# Antibody replacements against a CENP-V/GFA domain protein

A glutamate in an acidic loop marks the binding site on this target, a CENP-V/GFA domain-containing protein from Pseudomonadota. The structures and effects described here come from computer modelling and have not been measured.

Target sequence: MLPLPLFGGCACGAVRYRVDAEPEETGYCHCRICQKSNAAPAVPWAVIPLTGFAYVAGELGLWRSSEDGERRFCVKCGTPMEFRVRDGETVGLNIVTLDQPELIEPQCHVWCSAQLAWFDTADDLPRRAEG

Starting antibody Fv: VH: QVQLQQSDAELVKPGASVKISCKASGYFYFYIFMHWVKQKPEQGLEWIGYIAHLSQKTKYNEKFKGKATLTADKSSSTAYMQLNSLTSEDSAVYFCKMAGNRYWGQGTTLTVSS VL: DIVMTQSQKFMSTSLGNRVSVTCKASQNVKDWLAWFQQKPGQSPKTLIYSATERQSGVPDRFTGSGSGTDFTLTINNVQSEDLAEYFCQQRYAIPYTFGGGTKLEIK

Modelled complex:
């Protein structure tokens, strides 16, 4: 279905990754942490099995944003790349860091209770008030 | 931390069905498939399968296909496992578990008695 | 299915001792191996993931080692609360199989 492998990276090109698996879930997250950490009104995530994800170049910064959560970003340009849970099975990859972000479409909205009133999308996707 | 609360113990007759629930509270979007595990007294643990929270995609241990059906209620963060055509071999403690969470659910004891 | 073997079903030790629980996979599972602790009458809890990574809140006297097919959980300075059964689980391939368990007794 998807033309695997897919590739992507940060804005400056230093960090590169490879995706060898289909996403298990995709969606927009409207929560305040995603808004602040990505400086954006919502973040389109693809949940990728860790067995099918690998960084192939560059240095990642690590922020332990909660007891269980980790966020990785490019140390040179700051591009927020992904979220994962410690001892997790997947990575939440920022879809827009793909070389071809048009290939993966979000399929739902989560944390809509934090959605900014001046921001919306033109779709009929399923929506949840909380994640 | 995510708290996992399972439904109460069940005593049922052979041939019946049962639906065990597992409610997750305090949990973040993005991470976790709900896994189900079977433990018989003095026996090992068996992985039954998982369900993805939002997409409702499931993966099953082939041994449990047809026996177990995994579903989830997106709005209440509750996962369910239905066990069909119960026999004494299905008597066990069943746990729900999320990867990334240190603690499992407390377990639901199922007793199938004629 | 990948078979996970814990050859020692029972172990007995004294407080303060060092013990090692072994787990062998029937094929290469890389570092995708977890260790769980189950105390009597309780549900399991995670000790180690990714073969060597300690879960949050787990004392540093628990260490995991190994990769591929041979894995070890080491408990240093055994405490009375370590009376439990210990299981490994591979997370490399479905079905995610468990070892048979090792019961640790403390004299």
């Amino acid at each position: 279905m998807l033309p695997l492998p897919l590739f992507g990276g940060c804005a400056c090109g230093a960090v590169r990754y490879r995706v060898d698996a289909e996403p298990e879930e995709t969606g927009y997250c409207h929560c305040r942490i995603c808004q602040k950490s990505n400086a954006a009104p919502a973040v389109p995530w693809a949940v990728i099995p860790l067995t099918g994800f690998a960084y192939v170049a560059g240095e990642l910064g690590l922020w332990r944003s909660s007891e269980d959560g980790e966020r990785r970003f490019c140390v040179k340009c700051g591009t927020p790349m992904e979220f994962r849970v410690r001892d997790g099975e997947t990575v939440g990859l920022n879809i827009v860091t793909l070389d071809q972000p048009e290939l993966i479409e979000p399929q739902c909205h989560v944390w809509c209770s934090a959605q900014l009133a001046w921001f919306d999308t033109a779709d009929d996707l399923p929506r949840r008030a909380e994640g | 931390q995510v708290q996992l609360q399972q439904s109460d113990a069940e005593l049922v007759k052979p041939g019946a069905s049962v639906k065990i629930s597992c409610k997750a509270s305090g949990y973040f979007y993005f991470y976790i498939f709900m896994h189900w595990v079977k433990q018989k007294p003095e026996q090992g643990l068996e992985w039954i399968g998982y369900i993805a929270h939002l997409s409702q995609k499931t993966k099953y241990n082939e041994k449990f296909k047809g026996k177990a059906t995994l579903t989830a209620d997106k709005s209440s963060s509750t996962a369910y496992m239905q066990l069909n055509s119960l026999t004494s071999e299905d008597s066990a403690v069943y746990f729900c578990k999320m990867a990334g969470n240190r603690y499992w659910g407390q377990g639901t004891t199922l007793t199938v008695s004629s | 299915d990948i078979v996970m073997t814990q050859s020692q079903k029972f172990m007995s030790t004294s407080l303060g001792n060092r013990v090692s629980v072994t787990c062998k996979a029937s094929q290469n599972v890389k570092d995708w191996l977890a260790w769980f602790q189950q105390k009597p009458g309780q549900s399991p809890k995670t000790l180690i993931y990714s073969a060597t990574e300690r879960q949050s809140g787990v004392p540093d006297r628990f260490t995991g080692s190994g990769s591929g097919t041979d894995f070890t959980l080491t408990i240093n300075n055994v405490q009375s609360e370590d009376l439990a059964e210990y299981f490994c689980q591979q997370r490399y391939a479905i079905p995610y199989t468990f070892g048979g368990g090792t019961k640790l007794e403390i004299k």

HC and LC mark the antibody's heavy and light chains, each numbered sequentially; unmarked residues belong to the target. Each variant is built on and compared with the current lead, initially the starting design.

## HC p.Phe30Tyr/p.Ser55Arg

Does HC p.Phe30Tyr/p.Ser55Arg strengthen binding?

Prediction: No, binding gets weaker. HC Phe30 rests against Cys29, Trp45 and Phe83, whereas the more polar tyrosine finds no lasting contact. Arginine at HC 55 keeps touching Glu25 and reaches Gln107, but loses serine's hydrogen bond to the Glu24 backbone. Either loss could be responsible.

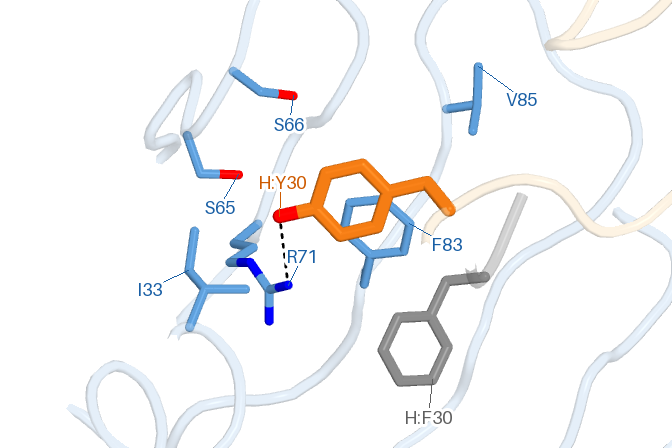
HC p.Phe30Tyr near Phe83 and Val85, with the old side chain gray, the new one orange and target residues blue. Here and below, any dashes link polar atoms that lie close in one sampled model; a bond that most other predictions lack is treated as absent in the text.

## HC p.Ala99Glu

Is HC p.Ala99Glu expected to enhance or reduce affinity?

Prediction: It should enhance affinity, and becomes the current lead. Alanine simply touches Glu89. Glutamate hydrogen-bonds to the backbone of Glu89 and Thr90, and to the Thr90 side chain. These bonds apparently outweigh the nearby negative charge of Glu89 and that residue's lost contact with HC His35.

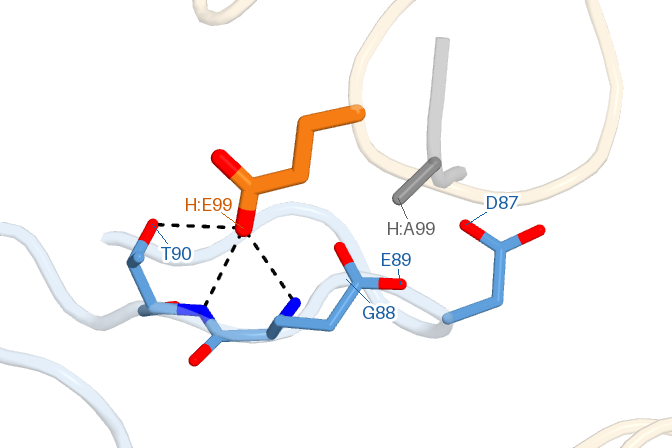
HC p.Ala99Glu beside Gly88, Glu89 and Thr90.

## HC p.Tyr31Phe/p.Arg102Tyr

If you tried HC p.Tyr31Phe/p.Arg102Tyr, what would you anticipate for binding?

Prediction: A steep decline. Phenylalanine at HC 31 still meets Val47 and Phe83, but lacks the hydroxyl that bonds to Thr90. Neutral tyrosine at HC 102 forfeits arginine's salt bridges with Glu67 and Asp68. Added contact with Trp45 seems poor compensation for these polar links.

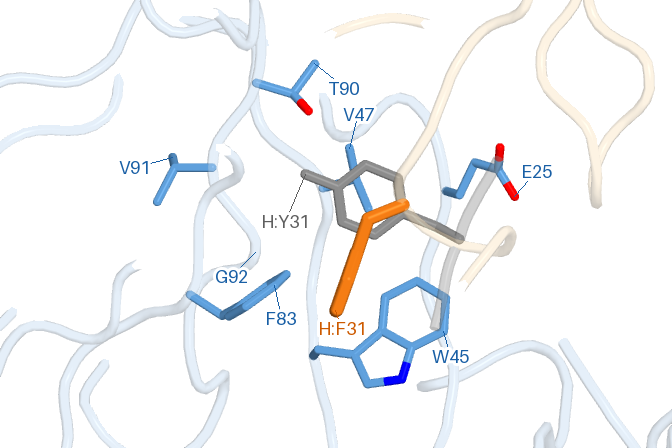
HC p.Tyr31Phe among Trp45, Val47, Phe83 and Thr90.

## HC p.Phe33Leu

Suppose HC p.Phe33Leu were introduced. What would happen to binding?

Prediction: Probably little change, so the lead stands. Phenylalanine touches Glu24, Glu25, Val47 and Thr90, while leucine retains only Thr90. The ring's wider reach appears dispensable.

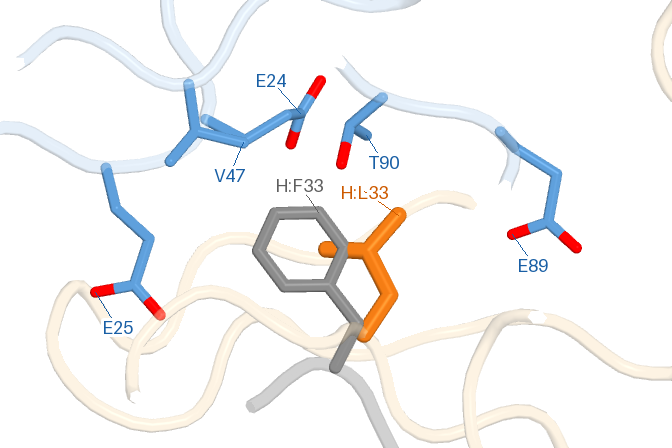
HC p.Phe33Leu near Glu24, Glu25 and Thr90.

## HC p.Ala52His

How does HC p.Ala52His look for binding?

Prediction: Very poor. Alanine's methyl group lies against Glu25, and with histidine the complex cannot be placed reliably. A ring may be too bulky here, though there are no dependable contacts to confirm this.

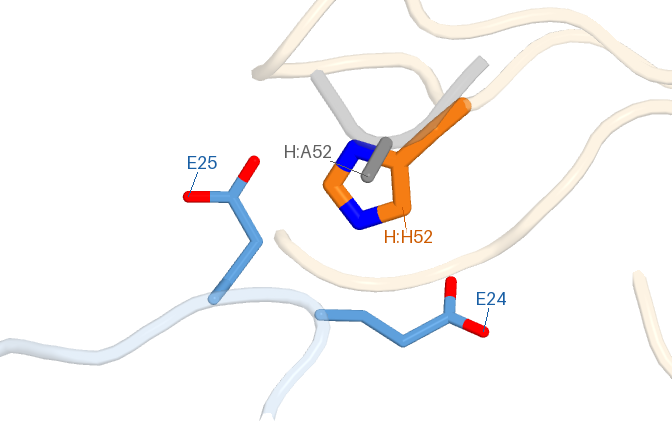
HC p.Ala52His near Glu24 and Glu25.

## HC p.Ser55His

Does HC p.Ser55His strengthen binding?

Prediction: No, binding gets much weaker. Histidine preserves the contacts with Glu25 but, like arginine earlier, loses the hydrogen bond to the Glu24 backbone. Serine's small hydroxyl seems well suited to approaching the target's main chain.

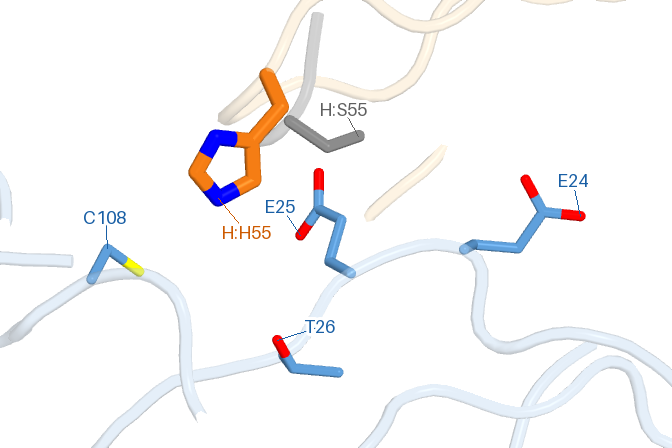
HC p.Ser55His beside Glu24 and Glu25.

## HC p.Tyr31Arg/p.Ala52Glu

Is HC p.Tyr31Arg/p.Ala52Glu likely to enhance or reduce affinity?

Prediction: It should reduce affinity sharply. No trustworthy arrangement of the complex emerges, so the cause is uncertain. Arginine puts a charge where tyrosine meets hydrophobic Val47 and Phe83, while glutamate adds bulk and negative charge near Glu25.

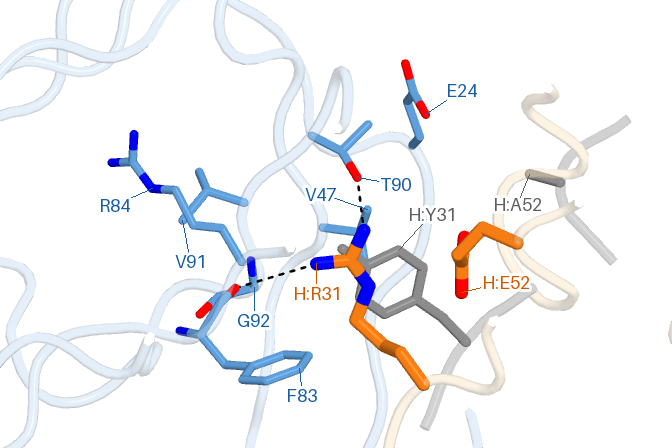
HC p.Tyr31Arg/p.Ala52Glu near Glu24, Val47 and Phe83.

## HC p.His53Arg/LC p.Tyr92Gly

What outcome for binding would you anticipate from HC p.His53Arg/LC p.Tyr92Gly?

Prediction: An improvement, making this the current lead. HC His53 only grazes Glu25 and Arg128. Arginine bonds through its backbone to Glu25 and reaches the backbone of Gly131, despite the like charge of Arg128. LC 92 hardly touches Thr51 before or after, and HC Tyr29 gains a hydrogen bond to Glu130 while losing others. Arginine is the plausible contributor, but is not tested alone.

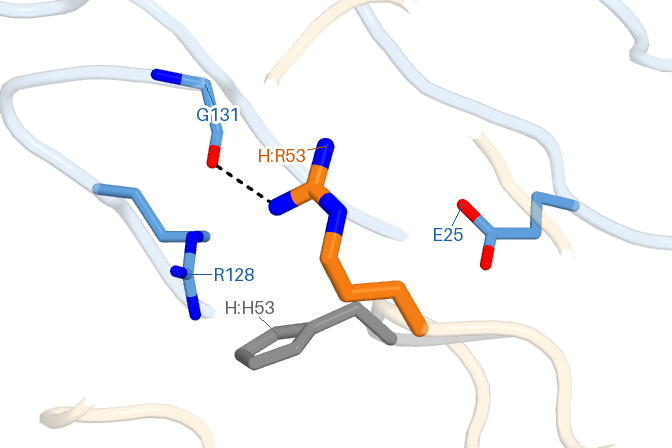
HC p.His53Arg with Glu25, Arg128 and Gly131.

## HC p.Arg53Gln/p.Asn101Leu

Suppose HC p.Arg53Gln/p.Asn101Leu were introduced. How would binding respond?

Prediction: It would probably weaken greatly. The shorter glutamine loses arginine's bonds to Glu25 and Gly131, and leucine cannot reproduce asparagine's hydrogen bond to the Asp87 backbone. The antibody also shifts on the target, making blame hard to assign.

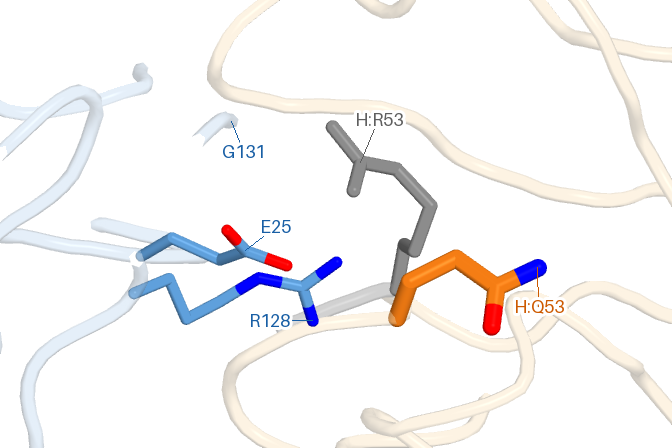
HC p.Arg53Gln near Glu25, Arg128 and Gly131.

## HC p.Ile32Tyr/p.Glu99Asp

How does HC p.Ile32Tyr/p.Glu99Asp look for binding?

Prediction: Poor; binding deteriorates. Tyrosine fails to keep isoleucine's hold on Glu25 and Val47. Aspartate, one carbon shorter than glutamate, loses the hydrogen bonds to Glu89 and Thr90 yet stays near Glu89's charge. It may pay the repulsion without the reward, though either replacement could cause the drop.

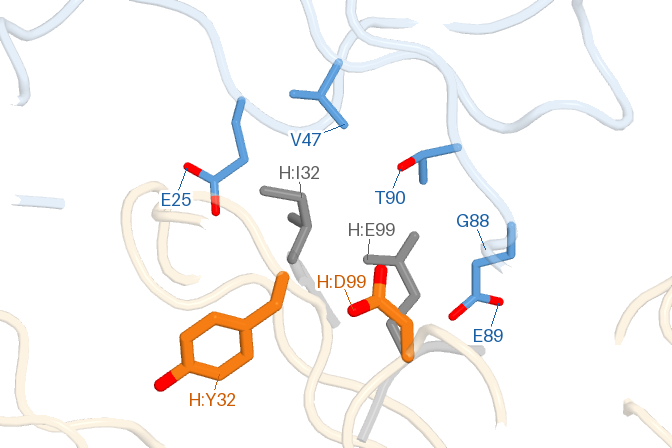
HC p.Ile32Tyr/p.Glu99Asp with Glu25, Val47, Glu89 and Thr90.

## HC p.Arg53Lys/p.Gly100Phe

Does HC p.Arg53Lys/p.Gly100Phe strengthen binding?

Prediction: No, it gets far weaker. Lysine keeps the positive charge but loses the bonds to Glu25 and Gly131, suggesting that arginine's shape matters. Phenylalanine at HC 100 reaches Val85 but gives up glycine's backbone bond to Glu89, perhaps by distorting the loop. Both may contribute.

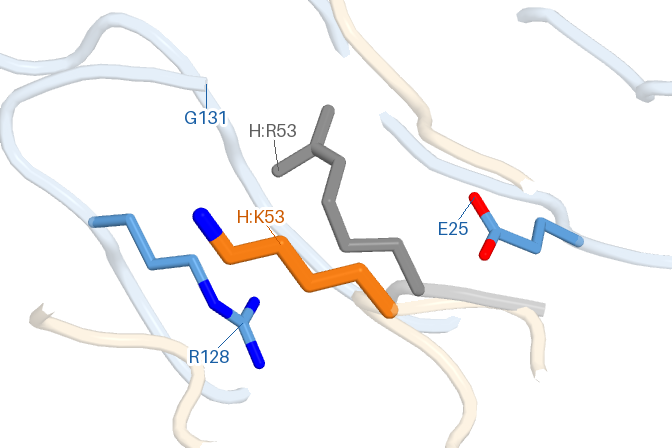
HC p.Arg53Lys near Glu25, Arg128 and Gly131.

## HC p.Tyr31Asn/p.Lys97Val

Is HC p.Tyr31Asn/p.Lys97Val expected to enhance or reduce affinity?

Prediction: A large reduction is expected. In this lead, HC Tyr31 bonds to Asp68 and lies against Val85; the smaller asparagine merely brushes Val85. Valine at HC 97 removes lysine's salt bridge with Glu89. Losing partners for these acidic residues is a likely cause.

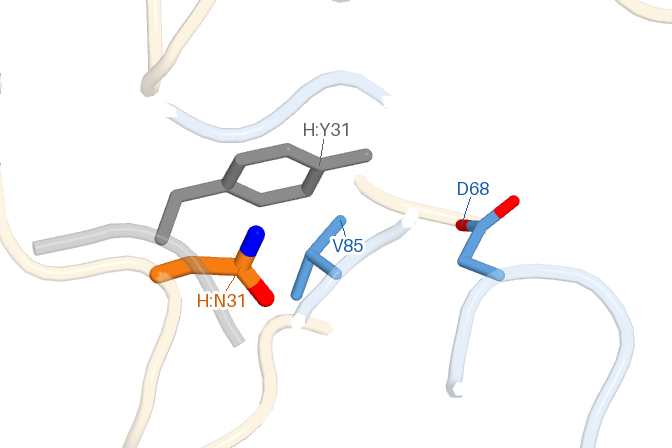
HC p.Tyr31Asn beside Asp68 and Val85.

## HC p.His35Tyr/LC p.Gly92Tyr

If you tried HC p.His35Tyr/LC p.Gly92Tyr, what would you anticipate for binding?

Prediction: A major decline. Tyrosine at HC 35 bonds to Glu89 as histidine does, but Glu89 loses its links to HC Phe33, HC Lys97 and HC Gly100. The larger ring may disturb this network. The restored LC tyrosine scarcely meets Thr51, although an indirect effect remains possible.

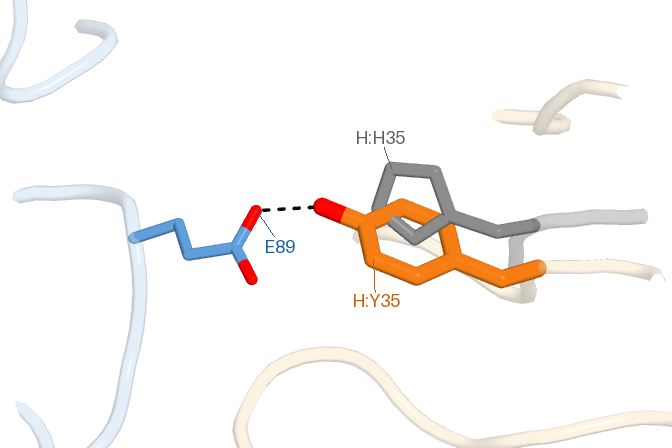
HC p.His35Tyr beside Glu89.

## HC p.Phe30Leu/p.Phe33Leu

Suppose HC p.Phe30Leu/p.Phe33Leu were introduced. What would happen to binding?

Prediction: It would likely improve, and this becomes the current lead. Leucine at HC 30 keeps Phe83 but releases Val85; at HC 33 it keeps Thr90 but releases Glu24 and Glu89. HC Glu99 settles against Thr90. The contacts do not readily explain the gain. HC p.Phe33Leu alone makes little difference in an earlier lead, which points tentatively to HC 30 or the combination.

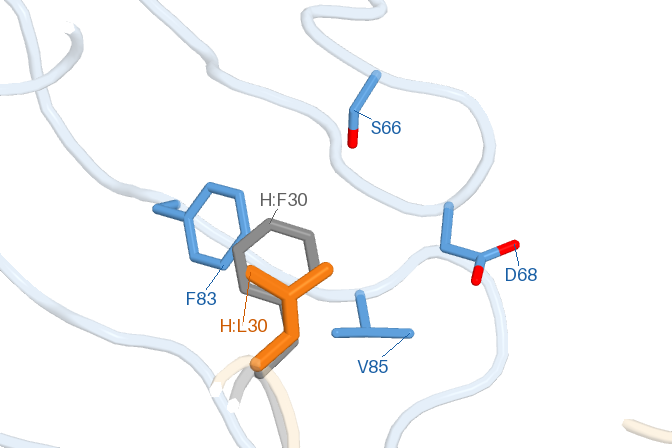
HC p.Phe30Leu near Phe83 and Val85.

## HC p.Lys57Ile/p.Lys97Tyr

How does HC p.Lys57Ile/p.Lys97Tyr look for binding?

Prediction: Unremarkable, with binding about unchanged and the lead retained. Isoleucine keeps lysine's contact with Glu24 but loses its bond to the Pro23 backbone, while tyrosine drops the Glu89 salt bridge. The contacts leave this tolerance unexplained, but it suggests that the bridge is not essential.

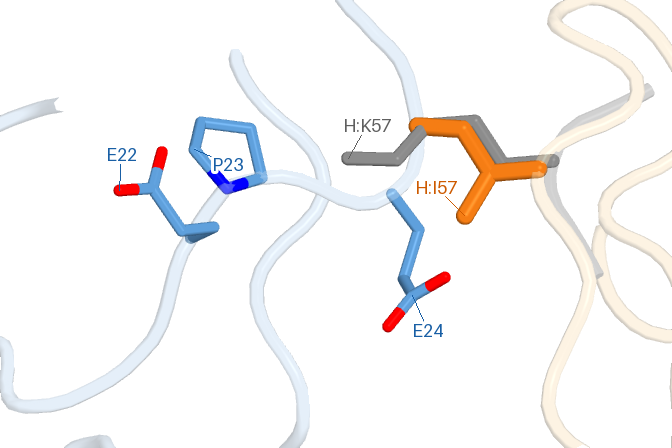
HC p.Lys57Ile near Pro23 and Glu24.

## HC p.Ile32Val

Does HC p.Ile32Val strengthen binding?

Prediction: No, binding stays about the same, and the lead keeps isoleucine. Valine, also branched and hydrophobic, touches Glu25 and Val47 just as isoleucine does, so the extra carbon seems unnecessary.

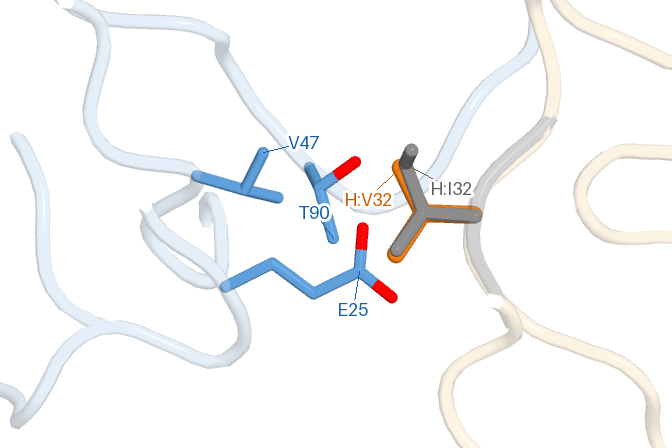
HC p.Ile32Val beside Glu25 and Val47.

## What the target wants

The best design carries HC p.Phe30Leu/p.Phe33Leu/p.His53Arg/p.Ala99Glu and LC p.Tyr92Gly. Its interface is modelled confidently, and its predicted binding is far better than the starting design's.

Final sequence: VH: QVQLQQSDAELVKPGASVKISCKASGYFYLYILMHWVKQKPEQGLEWIGYIARLSQKTKYNEKFKGKATLTADKSSSTAYMQLNSLTSEDSAVYFCKMEGNRYWGQGTTLTVSS VL: DIVMTQSQKFMSTSLGNRVSVTCKASQNVKDWLAWFQQKPGQSPKTLIYSATERQSGVPDRFTGSGSGTDFTLTINNVQSEDLAEYFCQQRGAIPYTFGGGTKLEIK

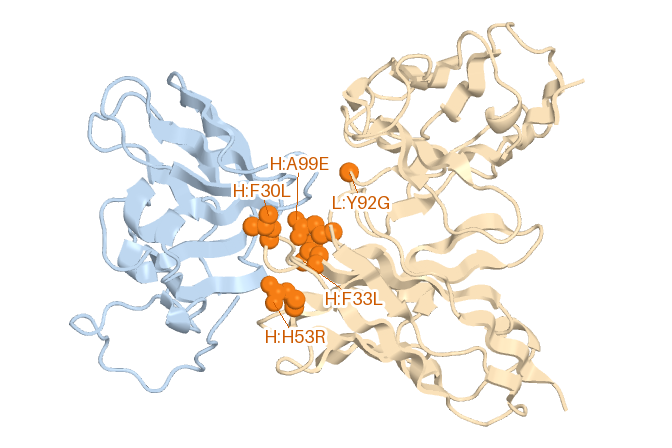
The final complex, with the target pale blue, the antibody pale orange and side chains that differ from the start as orange spheres.

The predictions favor hydrogen bonds to the target's backbone, made by side chains of suitable length: glutamate at HC 99 for Glu89 and Thr90, serine at HC 55 for Glu24 and, less certainly, arginine at HC 53 for Gly131. Such bonds can apparently justify a nearby like charge.

Leucine suits HC 30 and HC 33, against Phe83 and Thr90, and isoleucine or valine suits HC 32, against Val47. Paired replacements also support keeping HC Tyr31 and HC Arg102 for Asp68, HC His35 and HC Gly100 for Glu89, and HC Asn101 for Asp87, without isolating their individual worth.

The predictions argue against added bulk at HC 52 and HC 55, and probably against crowding Glu89. They also discourage assuming that equal charge means equal fit, since neither aspartate at HC 99 nor lysine at HC 53 reproduces its predecessor's bonds.